# Side-chain substitutions in a minibinder against ThiS

The target is ThiS from Bacillota, a small sulfur-carrier protein of thiamine biosynthesis.

Target sequence: MKEVNIKLCIPFKSEYTNKNIKFEVESSEEFEKKLIEFFFHNNLKEMIDSKTGFIKNIFAYVCNEKVYHNIKEIKLNNKNDLTIFAYILGG

Starting binder, 63 residues: SLERIERFIRRAEAYLENTIRTMKEAKVSDEDIADVANRQIEFFPEELKEFIAQVEAEEAAAQ

Here is the predicted structure of the unmutated complex.
Amino acid sequence: MKEVNIKLCIPFKSEYTNKNIKFEVESSEEFEKKLIEFFFHNNLKEMIDSKTGFIKNIFAYVCNEKVYHNIKEIKLNNKNDLTIFAYILGG
Amino acid sequence: SLERIERFIRRAEAYLENTIRTMKEAKVSDEDIADVANRQIEFFPEELKEFIAQVEAEEAAAQ
Repeated sequence: MKEVNIKLCIPFKSEYTNKNIKFEVESSEEFEKKLIEFFFHNNLKEMIDSKTGFIKNIFAYVCNEKVYHNIKEIKLNNKNDLTIFAYILGG
Repeated sequence: SLERIERFIRRAEAYLENTIRTMKEAKVSDEDIADVANRQIEFFPEELKEFIAQVEAEEAAAQ
């Protein structure tokens, strides 16, 4: 099992900005699926592209001092601290 | 109103600053930080246009 601790630093839905979200997953594919499912069930559907069912390409993911622009590119360790930023400033 | 637009811009500026600060604290390279910030700046003109249009529509409906 791999542990992923997620901090959402997005400019909307402020109830999630100060929360840490924890998943335990066996693979990057399971991680992506769990994150999509979390967005659907937590009033964050706008983060999902309705045509593809995948997360929109408007986010940056910071993990291990690196920035990824697509969730599929993230290489997971046994323990991961991940911060998610949006390219939308939100105002 | 102009106040609502100014507040929208100030909040967007604060988020951009927070993004940069948080990535610096996470020891992300200056090159990668600049890339993220540039993408945020590229999206903002359209966000602002949409917000202004929303404000104008709300004010018109209130008359």

The site spans target strands bearing Ala60, Val62, Val67, Thr83 and Phe85, nearby loop residues including Pro11, Ile58, Glu65 and His69, and the tail from Tyr87 onward. The binder meets it with two helices and their connecting loop. All structures and outcomes here are computational predictions, not assay results.

Each trial makes a pair of substitutions in the reference, the best design so far, which at first is the starting binder.

## Trial 1: Y15A and E47P

For the Y15A/E47P variant, binding probably deteriorates sharply. In the reference, binder Tyr15 hydrogen-bonds to the backbone of target Cys9 and Ala86, and binder Glu47 to that of target Leu89 and Gly90. Neither new side chain can form such bonds, and proline may disturb the second helix. The variant has no reliable modelled arrangement, so these explanations remain inferences.

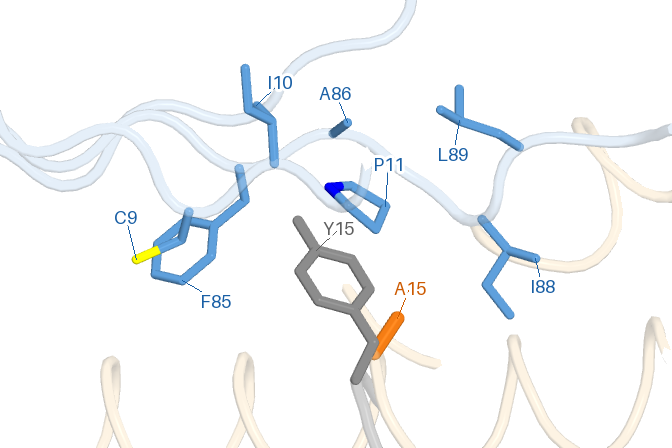
Y15A, with the old side chain in gray, the new one in orange, and target residues including Cys9, Pro11 and Ala86 in blue. Only one of the repeated predictions is pictured each time, with dashes for its possible hydrogen bonds; the text goes by what most predictions agree on, which may be fewer bonds.

## Trial 2: Y15Q and E47N

With Y15Q and E47N, predicted binding comes out about equal to that of the reference, which is retained. Binder Gln15 gives up tyrosine's hydrogen bonds but finds the backbone of target Gly90, while binder Asn47 keeps the bond to target Leu89. The tail's exposed backbone appears to accept more than one arrangement of polar partners.

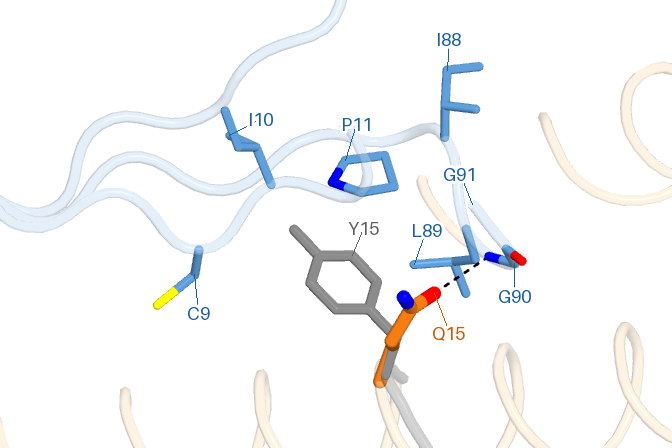
Y15Q near target Cys9, Leu89 and Gly90.

## Trial 3: M23V and K27P

The predicted outcome of M23V and K27P is a large loss in engagement of the target. Binder Met23 normally reaches target Val62 and Phe85, and Lys27, in the binder's loop, lies against target Glu65. Valine may be too short and proline too restrictive, but the variant's placement is too uncertain to tell.

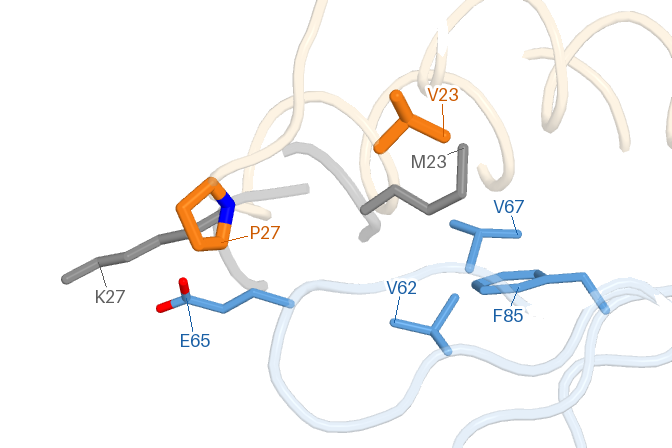
M23V and K27P laid onto the earlier design's pose, near target Val62, Glu65 and Phe85.

## Trial 4: K27G and F43Y

The K27G/F43Y variant shows improved predicted binding. In the first helix, binder Phe8 and Arg11 shift from the target's terminal glycines to Leu89. Binder Tyr43, in the second helix, keeps phenylalanine's contacts with target Ile58 and Tyr87 and adds Ile88. Binder Gly27 nearly loses touch with target Glu65, but may let the loop turn more easily. Either substitution could supply the gain, and both pass into the new reference.

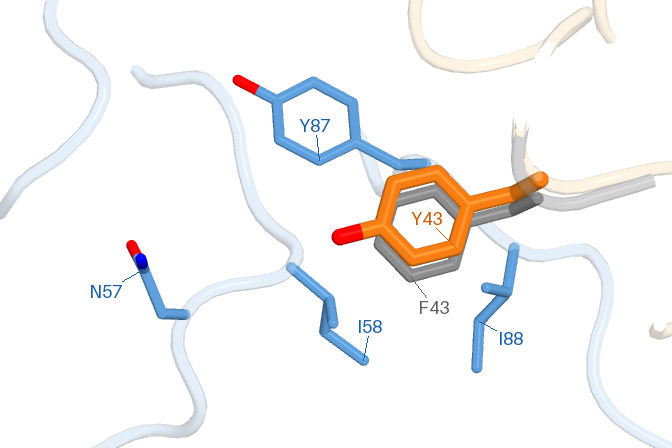
F43Y beside target Ile58, Tyr87 and Ile88.

## Trial 5: T19V and G27Q

For the T19V/G27Q variant, binding probably weakens greatly. Binder Val19 keeps threonine's contact with target Phe85 and adds Phe59, while binder Gln27 restores contact with target Glu65. These added contacts do not explain the loss. The cost may lie in removing threonine's hydroxyl or glycine's flexibility.

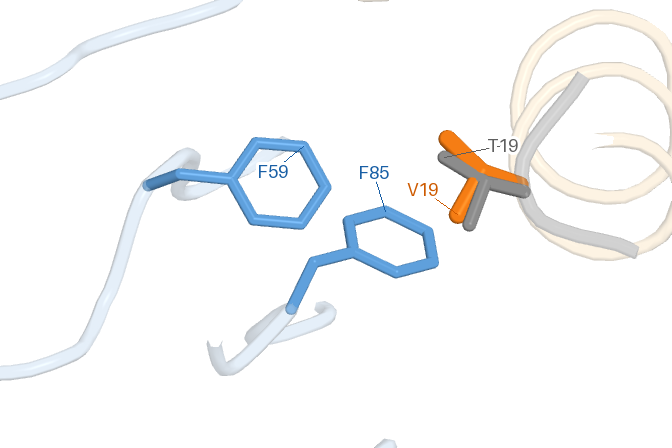
T19V beside target Phe59 and Phe85.

## Trial 6: Y15F and V28I

With Y15F and V28I, predicted binding comes out far weaker than for the reference. Binder Phe15 still rests against target Pro11 and Leu89, but without a hydroxyl it loses the bonds to target Cys9 and Ala86. In the binder's loop, Ile28 adds target Val62 and Lys66 to valine's contacts. Unpaired backbone groups on the target or crowding at the loop could be responsible.

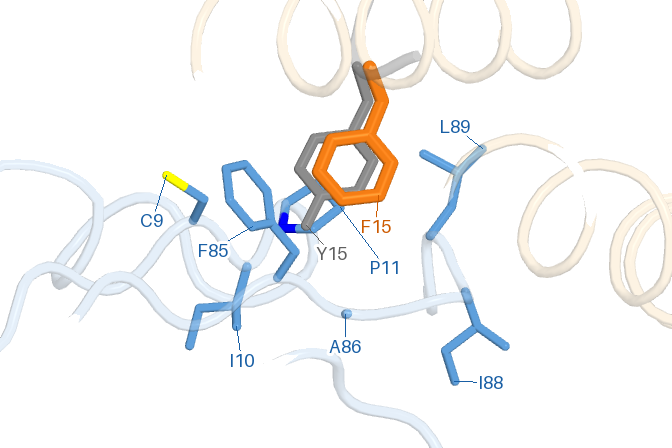
Y15F among target Cys9, Pro11, Ala86 and Leu89.

## Trial 7: R11E and Q40R

The computed outcome of R11E and Q40R is a large loss in binding. Binder Arg11 lies against target Leu89, whereas the shorter Glu11 finds no stable partner. Binder Arg40 trades glutamine's hydrogen bond to the backbone of target Ala86 for one to Tyr87. It also brings a charge close to target Leu89, which may be costly in these largely nonpolar surroundings.

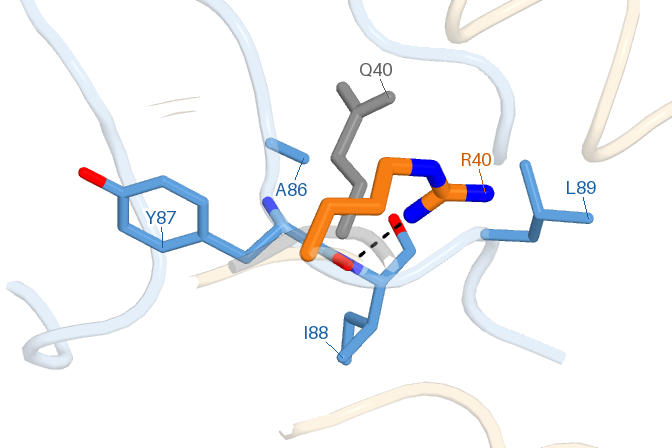
Q40R beside target Ala86, Tyr87 and Leu89.

## Trial 8: M23Y and Q40L

The M23Y/Q40L variant shows greatly reduced predicted binding, and no dependable complex emerges. A rigid tyrosine ring may not fit where binder Met23 bends against target Val62 and Phe85. Leucine at binder position 40 cannot keep the hydrogen bond to target Ala86, although this pair does not establish whether that matters.

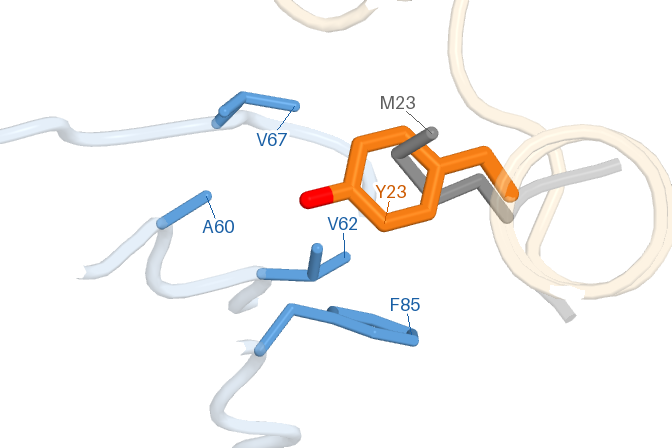
M23Y near target Val62, Val67 and Phe85.

## Trial 9: R39T and E47I

For the R39T/E47I variant, binding probably falls steeply. Binder Arg39 spans target His69 and Tyr87, while Thr39 holds neither. Binder Ile47 only grazes target Ile88 and forfeits glutamate's hydrogen bonds to the tail. The second helix thus appears to lose its hold at two places.

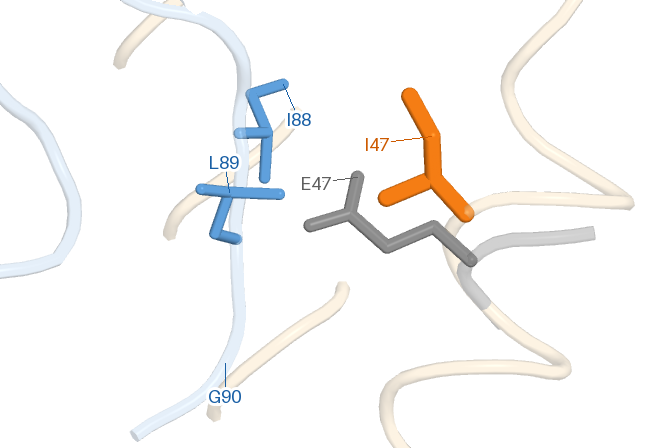
E47I beside target Ile88, Leu89 and Gly90.

## Trial 10: F8Y and A26E

With F8Y and A26E, predicted binding comes out much weaker than for the reference. Binder Phe8 touches target Leu89, a nonpolar partner with little to offer an added hydroxyl. Binder Ala26 just brushes target Glu65, so a glutamate there might be repelled. Both ideas are tentative because the variant cannot be placed with confidence.

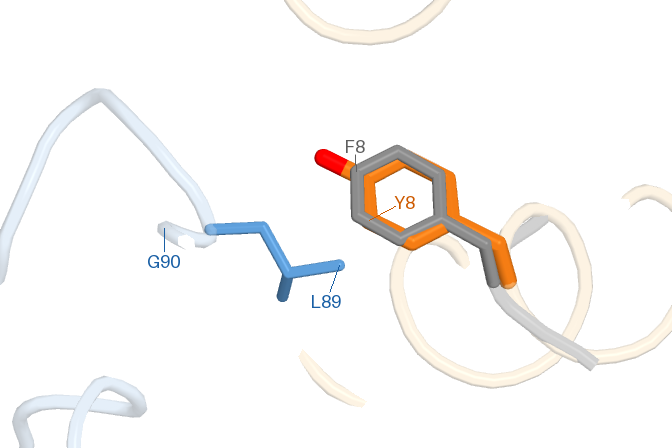
F8Y laid onto the earlier design's pose, near target Leu89 and Gly90.

## Trial 11: Y15W and E47L

The predicted outcome of Y15W and E47L is a severe loss of engagement. Binder Trp15 keeps the hydrogen bond to target Ala86 but not to Cys9, and moves from target Leu89 to Ile88. Binder Leu47 touches target Leu89 without bonding to its backbone. Nonpolar bulk seems a poor replacement for these polar links.

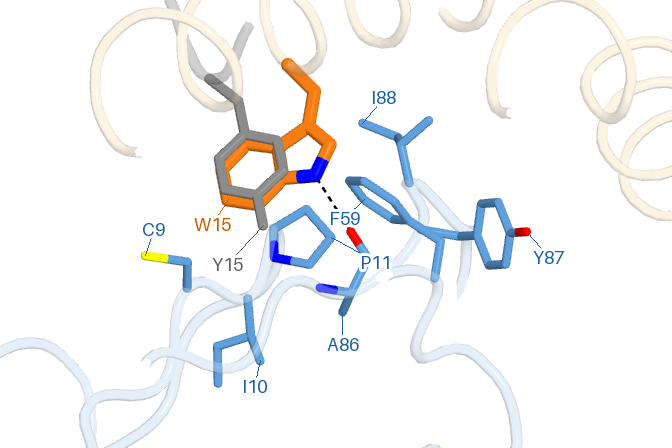
Y15W among target Cys9, Pro11, Ala86 and Ile88.

## Trial 12: R11L and R39T

The R11L/R39T variant shows much poorer predicted binding. Binder Leu11 scarcely reaches target Leu89, which arginine contacts. Binder Thr39 retains target Tyr87 but loses His69, and the hydrogen bond from binder Asp35 to that histidine disappears. Arginine's length may help hold this part of the interface together.

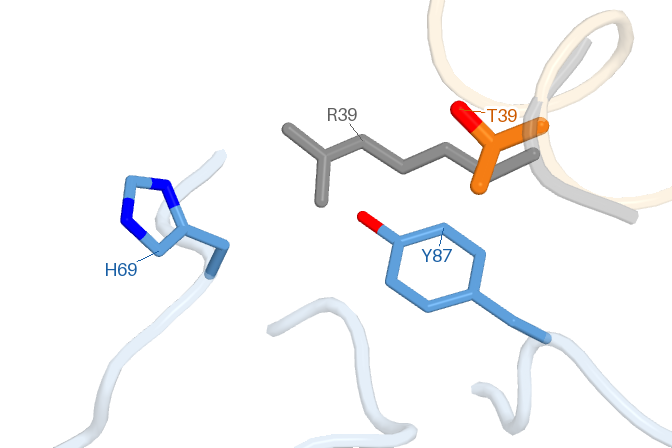
R39T near target His69 and Tyr87.

## Trial 13: A26L and Q40I

For the A26L/Q40I variant, binding probably improves. Where alanine makes almost no contact, binder Leu26 extends from the end of the first helix onto target Val62, Thr83 and Phe85, a mostly nonpolar patch that suits it. Binder Ile40 stays against target Tyr87 but gives up the hydrogen bond to Ala86, so that bond is dispensable here.

Burial of the patch is a plausible source of the gain, though neither substitution is tested alone. Both are carried into the new reference.

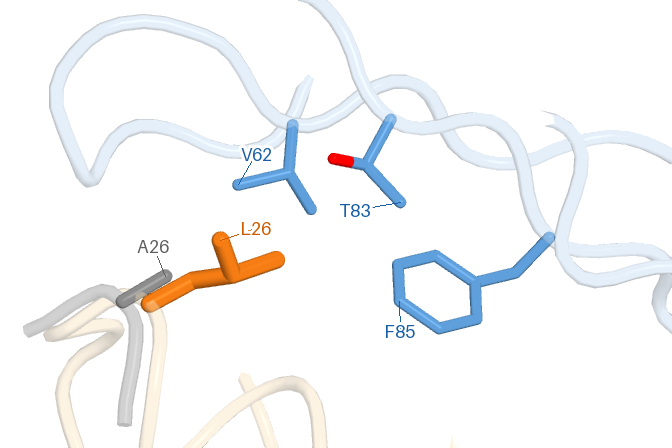
A26L beside target Val62, Thr83 and Phe85.

## Trial 14: R11E and L26R

With R11E and L26R, predicted binding comes out weaker than for the reference. Binder Arg26 hydrogen-bonds to target Thr83 and the backbone of Asp81, but abandons leucine's contact with Phe85. Binder Glu11 hardly meets target Leu89. The new polar bonds apparently do not repay the lost nonpolar contact.

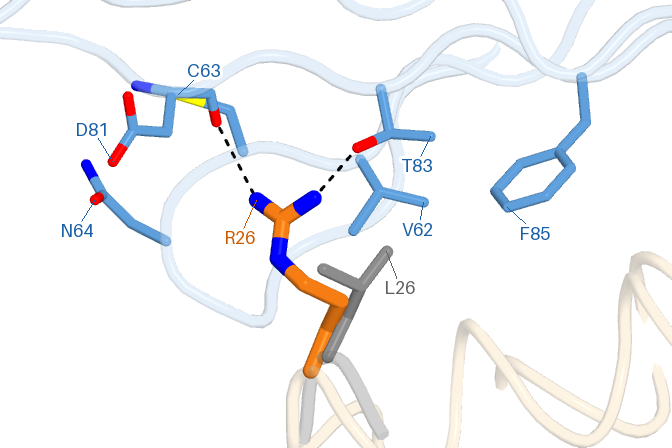
L26R among target Val62, Asp81, Thr83 and Phe85.

## Trial 15: I40N and E47A

The computed outcome of I40N and E47A is a large drop in binding. Binder Asn40 still touches target Tyr87, but offers less nonpolar surface than isoleucine and does not recover the bond to target Ala86. Binder Ala47 retains only target Ile88. The missing hydrogen bonds to the tail are again a likely contributor.

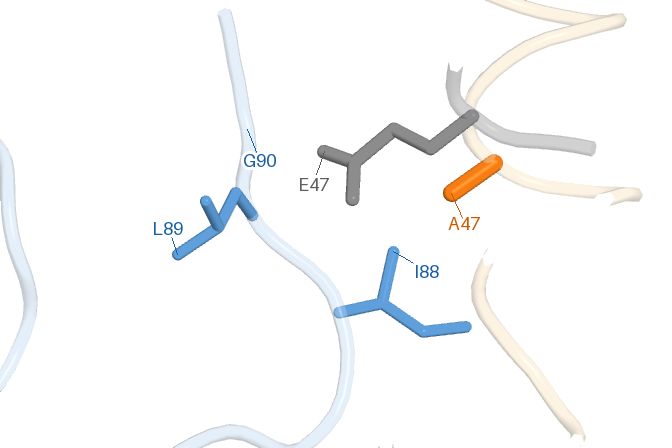
E47A beside target Ile88, Leu89 and Gly90.

## Trial 16: T19V and R39V

The T19V/R39V variant shows sharply reduced predicted binding. Binder Val19 again adds target Phe59, while binder Val39 loses target His69 and Tyr87. Binder Asp32 and Asp35 also release target Val67 and His69, respectively. These changes suggest a shifted interface in which new contact with target Phe59 is inadequate compensation.

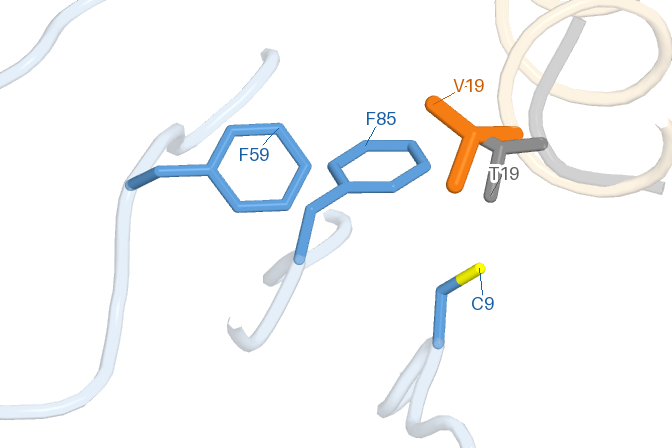
T19V near target Cys9, Phe59 and Phe85.

## Trial 17: Y15Q and T19I

For the Y15Q/T19I variant, binding probably deteriorates greatly. Binder Gln15 keeps the bond to target Ala86 but loses Cys9 and Leu89. Binder Ile19 touches target Phe85, as threonine does, while the second helix loses contacts with target Ala60, Val67 and His69. Since Y15Q is tolerated in trial 2, the larger Ile19 is a suspect, although the partner substitution and reference both differ.

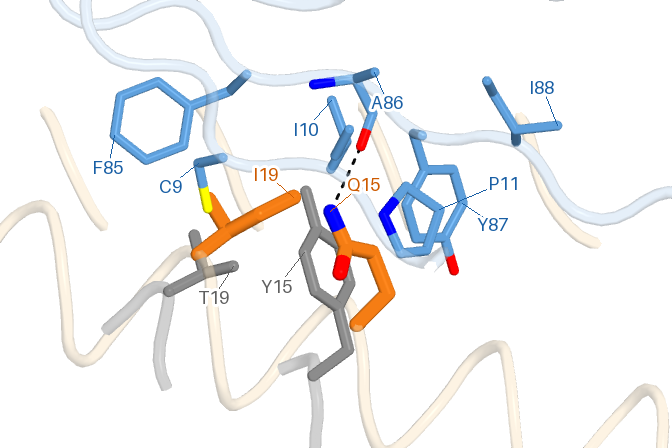
Y15Q and T19I near target Pro11, Phe85, Ala86 and Tyr87.

## Trial 18: Y15R and E47L

With Y15R and E47L, predicted binding comes out far below that of the reference. Binder Arg15 bonds to the backbone of target Leu89 instead of Cys9 and Ala86, and binder Leu47 touches only target Ile88. Position 15 also turns toward the tail in trial 2, but there position 47 keeps a hydrogen bond, which may account for the difference.

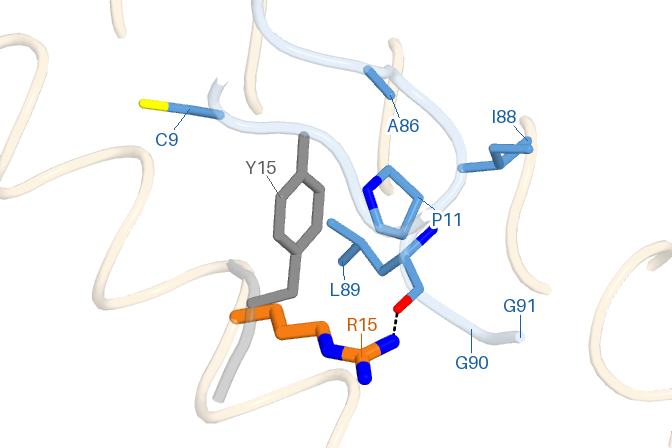
Y15R near target Cys9, Ala86 and Leu89.

## Trial 19: V36I and R39W

The predicted outcome of V36I and R39W is a large loss in binding. Binder Ile36 contacts target Val67 in place of Ala60. Binder Trp39 keeps target His69 and gains Ile58 and Phe59, but leaves Tyr87, and binder Asp35 loses its bond to the histidine. The added bulk may displace the second helix.

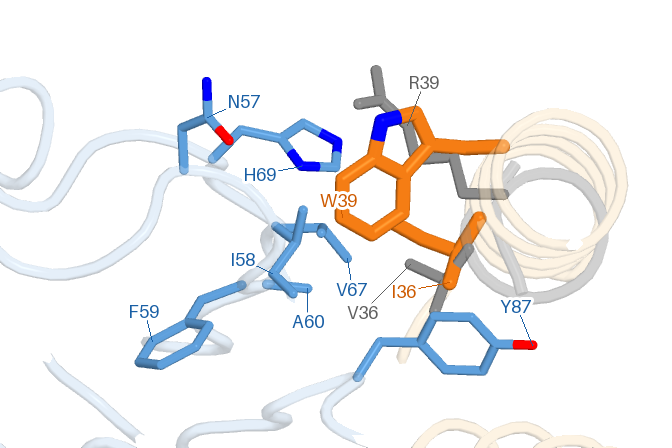
V36I and R39W among target Ile58, Ala60, Val67, His69 and Tyr87.

## The resulting design

The best design is that of trial 13, which combines A26L, K27G, Q40I and F43Y. Its predicted binding is far better than that of the starting binder, and its interface is modelled with confidence.

Final sequence: SLERIERFIRRAEAYLENTIRTMKELGVSDEDIADVANRIIEYFPEELKEFIAQVEAEEAAAQ

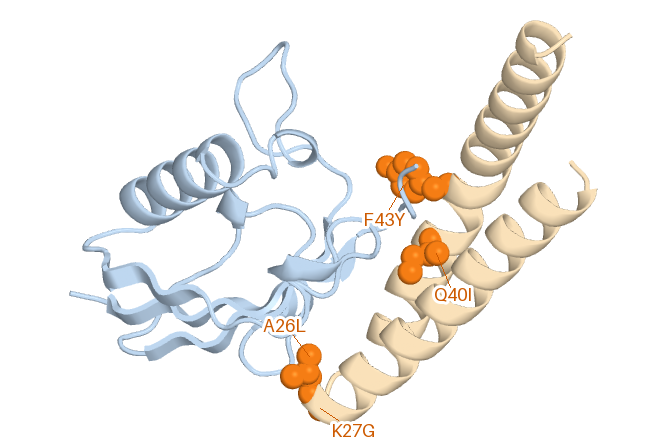
The final complex, with the target in pale blue, the binder in pale orange and the side chains that differ from the start as orange spheres.

## What the target wants from a binder

Because every substitution is paired, preferences at single positions are inferences. The predictions favor nonpolar cover for target Val62 and Phe85, supplied by binder Leu26, Met23 and Val28, with a small threonine at 19 and glycine in the loop at 27. Along the target's tail, they favor binder Phe8 and Arg11 against Leu89, and binder Ile40 and Tyr43 against Tyr87. Hydrophobicity alone is no guarantee, since leucine at 40 appears in a poor variant.

The predictions also favor polar partners for the target's exposed backbone. Binder Tyr15 serves target Cys9 and Ala86, and binder Glu47 serves target Leu89 and Gly90, with the Gln15/Asn47 pair a comparable alternative in the starting design. Binder Arg39 supplies the reach to span target His69 and Tyr87, beside the hydrogen bond from binder Asp35.

On these predictions, the binder changes to avoid are nonpolar residues at 47, charges at 26, valine or isoleucine at 19, proline at 27, and replacement of Arg11, Met23 or Arg39. Extra contacts alone are a poor guide, as several variants gain them while their predicted binding falls.